# Fitting an antibody to a response regulator domain

An aspartate at the end of a central strand is the signature residue of response regulator domains, which typically accept a phosphate there. In our target, a response regulatory domain-containing protein from Pentapetalae, that aspartate lies near a proline-bearing loop and a helix that mixes greasy and charged side chains.

The binder is an antibody Fv, and each variant is built on the running best and compared with it. All structures and outcomes here are computed predictions, with no laboratory measurement behind them.

Target sequence: MAAGSSSYSSMVLDEVKTPHVLAVDDSLVDRKLIERLLTKSACKVTTAENGQRALELLGLIDGQHAINNRRLQGPKVHMIITDYCMPGMTGYELLRKIKESSNLKEIPVVIMSSENVPTRIKKCLDEGAKEFMLKPLKQSDVKRLRCHMMQLGQPCNGRLCMGR

Starting design: VH: QVQLVQSGAEVKKPGASVKVSCKASGYTDAIELIHWVRQAPGQGLEWMGRIDLEDANTKYAPRLQDRVTMTRDTSTSTVYMELSSLRSEDTAVYYCARDLLDPYYRILVWGQGTTVTVSS VL: DVVMTQSPLSLPVTLGQPASISCKSSQSREQLNALVEQNWFQQRPGQSPRRLIYKVSNRDSGVPDRFSGSGSGTDFTLKISRVEAEDVGVYYCMQTVQDISTFGQGTRLEIK

Numbering runs sequentially along each chain and follows no antibody scheme. Binder residues are labelled heavy or light.

## Around the heavy and light loops

Heavy D102V, in CDR-H3, is predicted to bind more weakly than the starting design. It exchanges a negative charge for a small, branched hydrocarbon. Neither version can be placed reliably on the target, so there are no contacts to explain the difference.

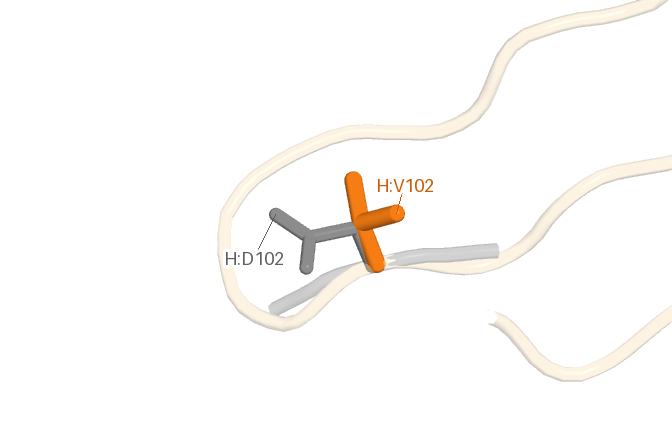
Heavy D102V, with the old binder laid onto the new pose, the old side chain in gray and the new one in orange; target residues, blue in other close-ups, are too distant to be drawn. Here and below, any dashes link polar atoms that lie close in one sampled model; the text follows the consensus of the predictions, so the two can differ.

Heavy R50V + light D99L is expected to hurt. The pair replaces charged residues in CDR-H2 and CDR-L3 with hydrophobic ones. The binding geometry stays uncertain, and either substitution could be responsible.

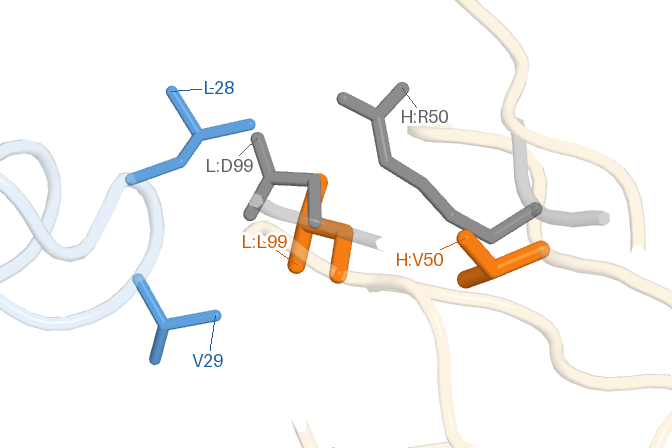
Heavy R50V + light D99L, with target Leu28 and Val29.

With heavy L33H, the prediction is again weaker binding. A leucine in CDR-H1 becomes a more polar imidazole ring, but without a dependable pose before or after, the cause remains open.

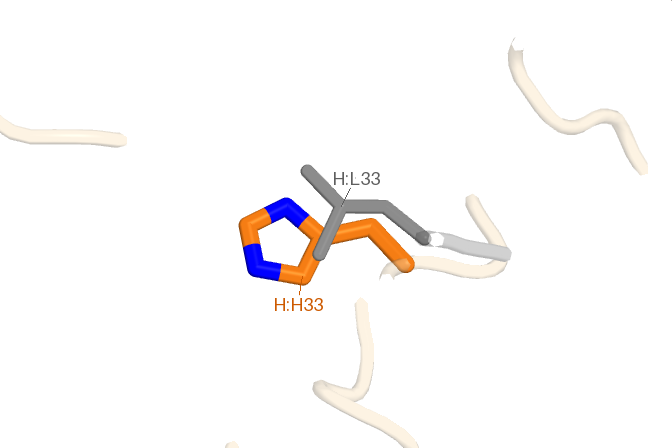
Heavy L33H, with the old binder laid onto the new pose and no target residue near enough to draw.

Heavy R106N + light R29T is also predicted to bind more weakly. Arginines in CDR-H3 and CDR-L1 give way to shorter, neutral side chains. The complex is still poorly defined, and the effects of the two substitutions cannot be separated.

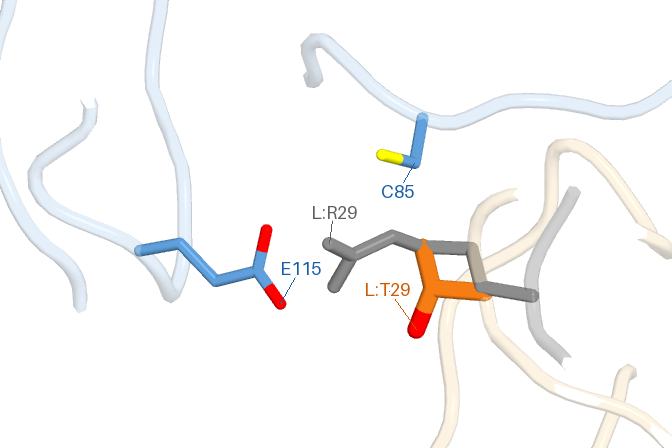
Light R29T near target Cys85 and Glu115, with the old binder laid onto the new pose.

On its own, light D99H is expected to hurt. This hints that the aspartate in CDR-L3 is useful, although no trustworthy contacts show why.

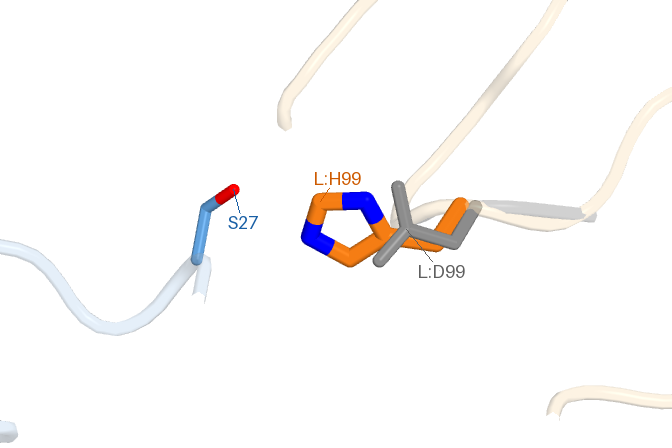
Light D99H near target Ser27, with the old binder laid onto the new pose.

Heavy E54T leaves predicted binding about the same. Trading this CDR-H2 glutamate for a short, neutral threonine does not settle the pose, and the starting design remains the running best.

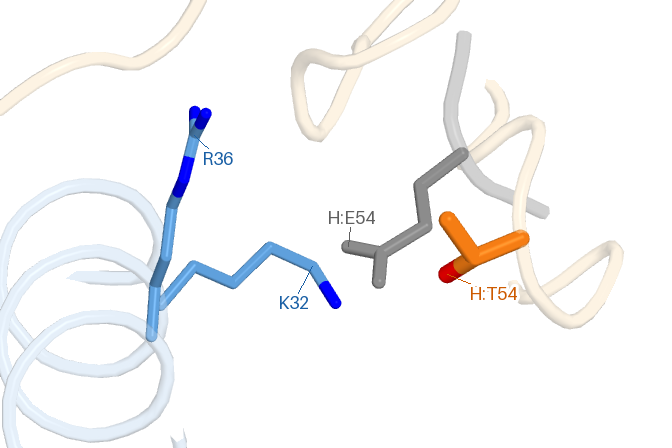
Heavy E54T, with target Lys32 and Arg36.

## CDR-L3 and the start of the target helix

Light Q98L is predicted to bind more tightly and becomes the running best. The antibody now has a credible placement, with light Leu98 resting against target Asp26 and Pro87. Leucine is close to glutamine in size but has no amide needing hydrogen-bond partners. That plausibly suits the nonpolar proline ring and lets one side chain span two target loops.

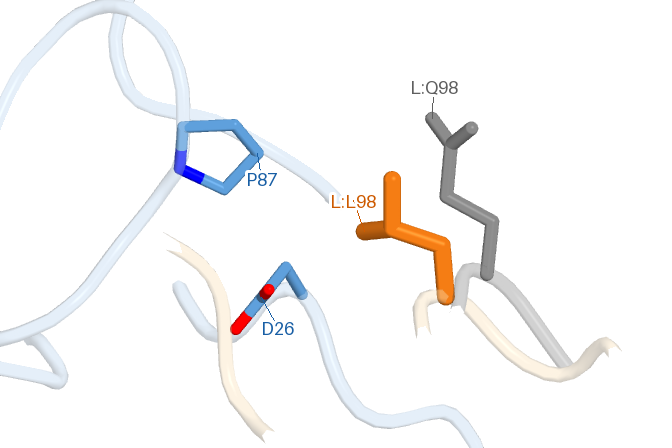
Light Q98L, with target Asp26 and Pro87.

Next door, light D99W is expected to hurt badly. The aspartate lies against target Leu28 at the start of the helix, and with tryptophan the pose becomes unreliable again. The large ring may be hard to accommodate, but histidine also fared poorly, so losing the aspartate itself may be part of the cost.

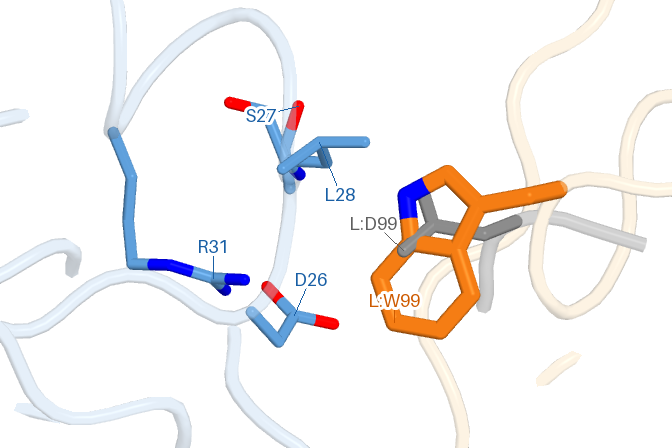
Light D99W, with target Asp26, Ser27, Leu28 and Arg31.

## The helix face and the proline loop

Heavy D52Q is predicted to bind much more weakly. In the running best, heavy Asp52 of CDR-H2 forms a salt bridge with target Lys32. Glutamine is longer and uncharged, and the variant has no well-defined placement. A reasonable inference is that giving up this charge pair is costly when nothing compensates for it.

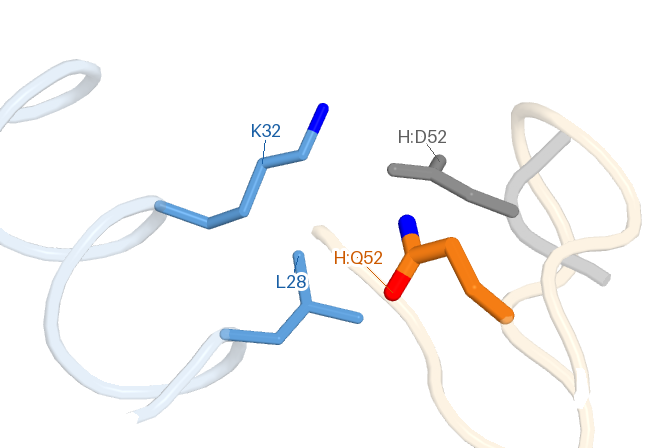
Heavy D52Q, with target Leu28 and Lys32.

For light N33Q, weaker binding is predicted. The CDR-L1 asparagine only grazes target Met86, Pro87, Gly88 and Thr90, yet lengthening it by one methylene leaves the pose uncertain. Such faint contacts do not readily explain the loss.

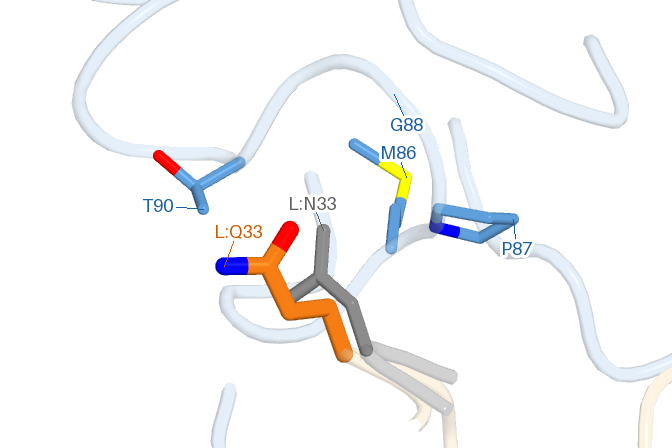
Light N33Q, with target Met86, Pro87, Gly88 and Thr90.

Heavy L101I is expected to help, and it joins light Q98L in the running best. Both leucine and isoleucine at this CDR-H3 position sit against target Val29 and Leu33, a hydrophobic patch on the helix.

The new interactions appear elsewhere. Light Asn33 gains a backbone-to-backbone hydrogen bond with target Met86, and light Asp99 gains a hydrogen bond to the backbone of target Leu28. Isoleucine branches closer to the main chain than leucine does, so it may seat the antibody a little differently while covering the same patch.

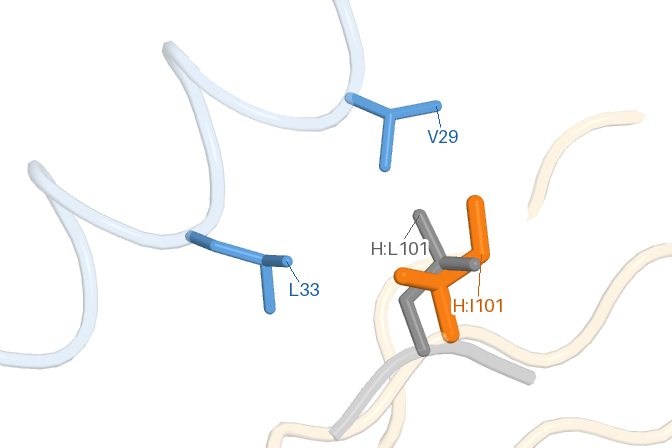
Heavy L101I, with target Val29 and Leu33.

## CDR-L1 and the aspartate cluster

Light L32F + L35T is predicted to bind more tightly, and both substitutions are carried forward. At light position 32, leucine brushes target Pro87, while phenylalanine extends that glancing contact to Met86 and Gly88.

More changes at light position 35. Leucine only skims a polar area that includes target Asp26, Asp30, Asp83 and Lys135. Threonine hydrogen-bonds to target Asp26 through both its backbone and its side chain, and it also bonds to Asp83, the signature aspartate, and to the backbone of Cys85. Farther away, heavy Asp29 gains a salt bridge with target Arg36.

A small hydroxyl-bearing residue offers clustered carboxylates a partner that leucine cannot. That is an attractive explanation, but neither substitution is tried alone, so the credit belongs to the pair.

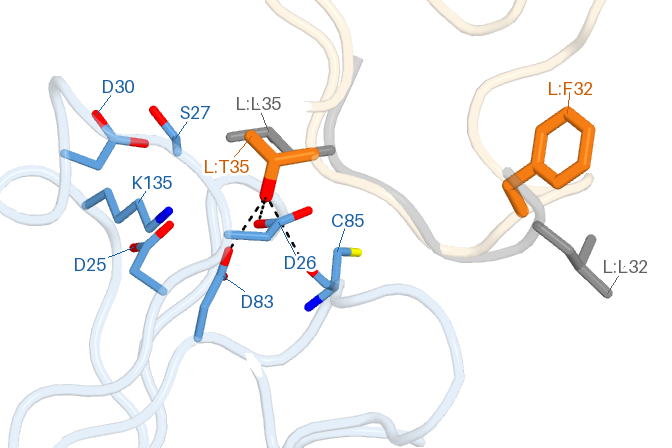
Light L32F + L35T, with target Asp25, Asp26, Ser27, Asp30, Asp83, Cys85 and Lys135.

## The basic side of the helix

Heavy D52L + light F32Y is expected to make little difference, and the running best stands. Tyrosine skims the same stretch of target loop as phenylalanine. Heavy Leu52 gives up the salt bridge to target Lys32 but still lies against that lysine and also reaches Leu28. Meanwhile, heavy Asp55 picks up a salt bridge with target Lys32, and heavy Asp29 loses its bridge to target Arg36.

The contrast with heavy D52Q suggests that nonpolar contact and a neighbouring acid can cover for the missing aspartate. The background differs, however, and the light-chain substitution may contribute.

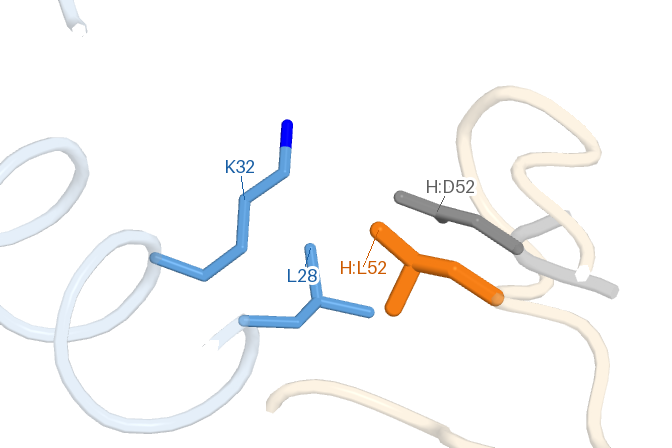
Heavy D52L, with target Leu28 and Lys32.

Predicted binding is essentially unchanged by heavy I31V, which is not kept. Isoleucine in CDR-H1 nestles against target Lys32, Leu33 and Arg36. Valine, one carbon smaller, keeps the lysine and arginine contacts but no longer reaches Leu33. A salt bridge appears between heavy Asp55 and target Lys32, perhaps offsetting the lost packing.

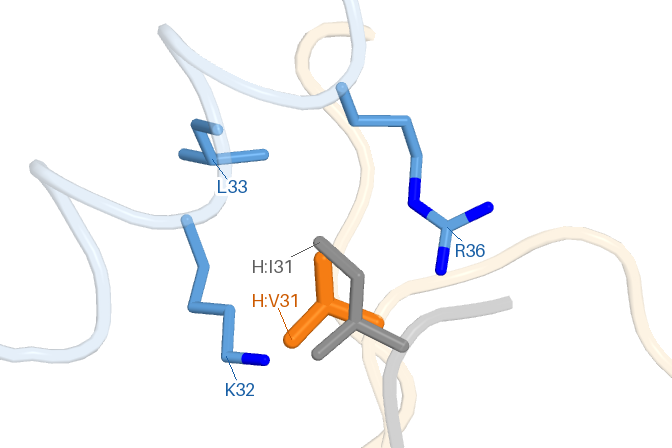
Heavy I31V, with target Lys32, Leu33 and Arg36.

## The light chain along the target backbone

Light D99M is predicted to bind more weakly. Methionine preserves contact with target Leu28 but loses the aspartate's hydrogen bond to that residue's backbone. Heavy Arg50 now leans on target Leu28, while the bridge from heavy Asp29 to target Arg36 disappears.

Backbone NH groups at the start of a helix often lack partners, and a short carboxylate suits them well. This could explain why every replacement at light position 99 fares worse: histidine, tryptophan, methionine and, alongside another substitution, leucine. The earlier losses occur before this hydrogen bond appears in the models, so the explanation is tentative.

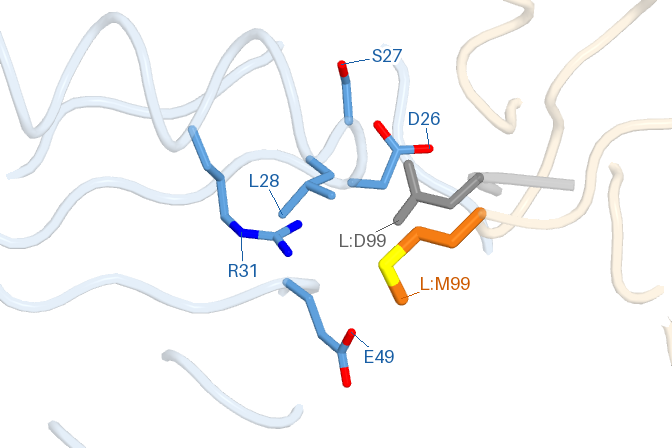
Light D99M, with target Asp26, Ser27, Leu28, Arg31 and Glu49.

Light N33Q, made on the current running best, is predicted to bind about equally well and is not carried forward. Both amides rest against target Thr90, and both residues make the main-chain hydrogen bond with target Met86, which needs no particular side chain. The same substitution was unfavorable earlier, so the loop may now be better supported by its neighbours.

Heavy Asp29 again loses its bridge to target Arg36, here without an evident penalty. That makes the bridge alone an unlikely explanation for the methionine result.

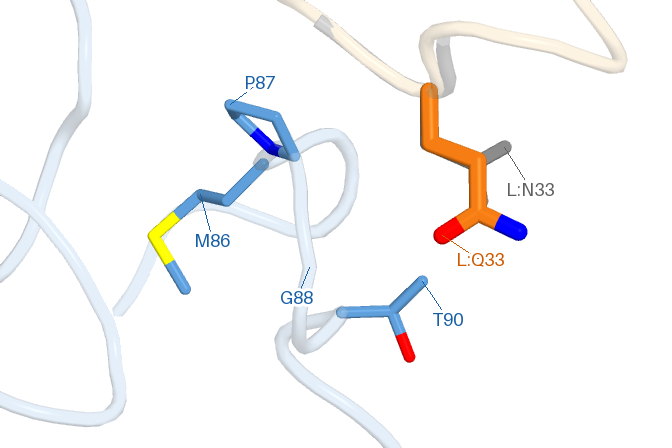
Light N33Q, with target Met86, Pro87, Gly88 and Thr90.

## The whole interface

The best design overall carries heavy L101I with light L32F + L35T + Q98L. It is predicted to bind far more tightly than the start, although confidence in its modelled interface is only moderate.

Final design: VH: QVQLVQSGAEVKKPGASVKVSCKASGYTDAIELIHWVRQAPGQGLEWMGRIDLEDANTKYAPRLQDRVTMTRDTSTSTVYMELSSLRSEDTAVYYCARDLIDPYYRILVWGQGTTVTVSS VL: DVVMTQSPLSLPVTLGQPASISCKSSQSREQFNATVEQNWFQQRPGQSPRRLIYKVSNRDSGVPDRFSGSGSGTDFTLKISRVEAEDVGVYYCMQTVLDISTFGQGTRLEIK

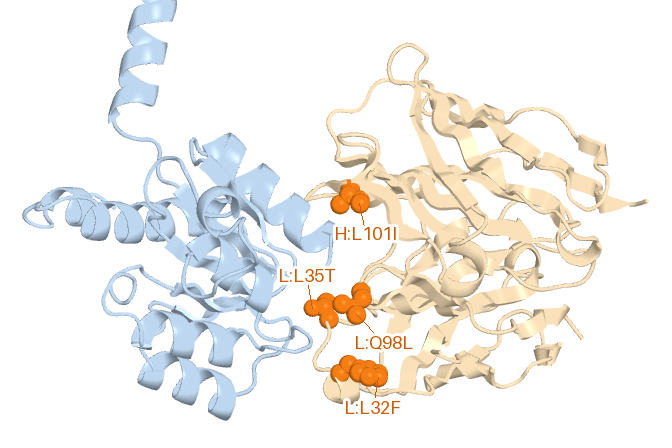
The final complex, with the target in pale blue, the binder in pale orange and the side chains that differ from the start as orange spheres.

## What this target wants from a binder

Around the target's loops and aspartates, the predictions favor a closely matched light chain. They prefer leucine at light 98, against target Asp26 and Pro87, and aspartate at light 99, bonding to the backbone of target Leu28. Threonine at light 35 offers a small hydrogen-bond donor to target Asp26 and Asp83, and is favored together with phenylalanine at light 32. Light Asn33 holds the backbone of target Met86, light Ala34 meets target Pro87, and light Lys55 pairs with target Asp30, though the last two binder positions are never varied.

Along the helix, the predictions favor hydrophobic heavy-chain residues bordered by acids. Heavy Ile101 covers target Val29 and Leu33, with heavy Ile31 and Pro103 also meeting that leucine, while heavy Leu33 lies against target Leu28. Heavy Asp52 and Glu54 pair with target Lys32. Heavy Asp29 pairs with target Arg36, but that bridge seems dispensable.

The changes to avoid, on these predictions, are replacing light Asp99, especially with tryptophan, and removing heavy Asp52 without compensating contacts. Glutamine at light 98 and histidine at heavy 33 are also disfavored, and glutamine at light 33 is neutral at best.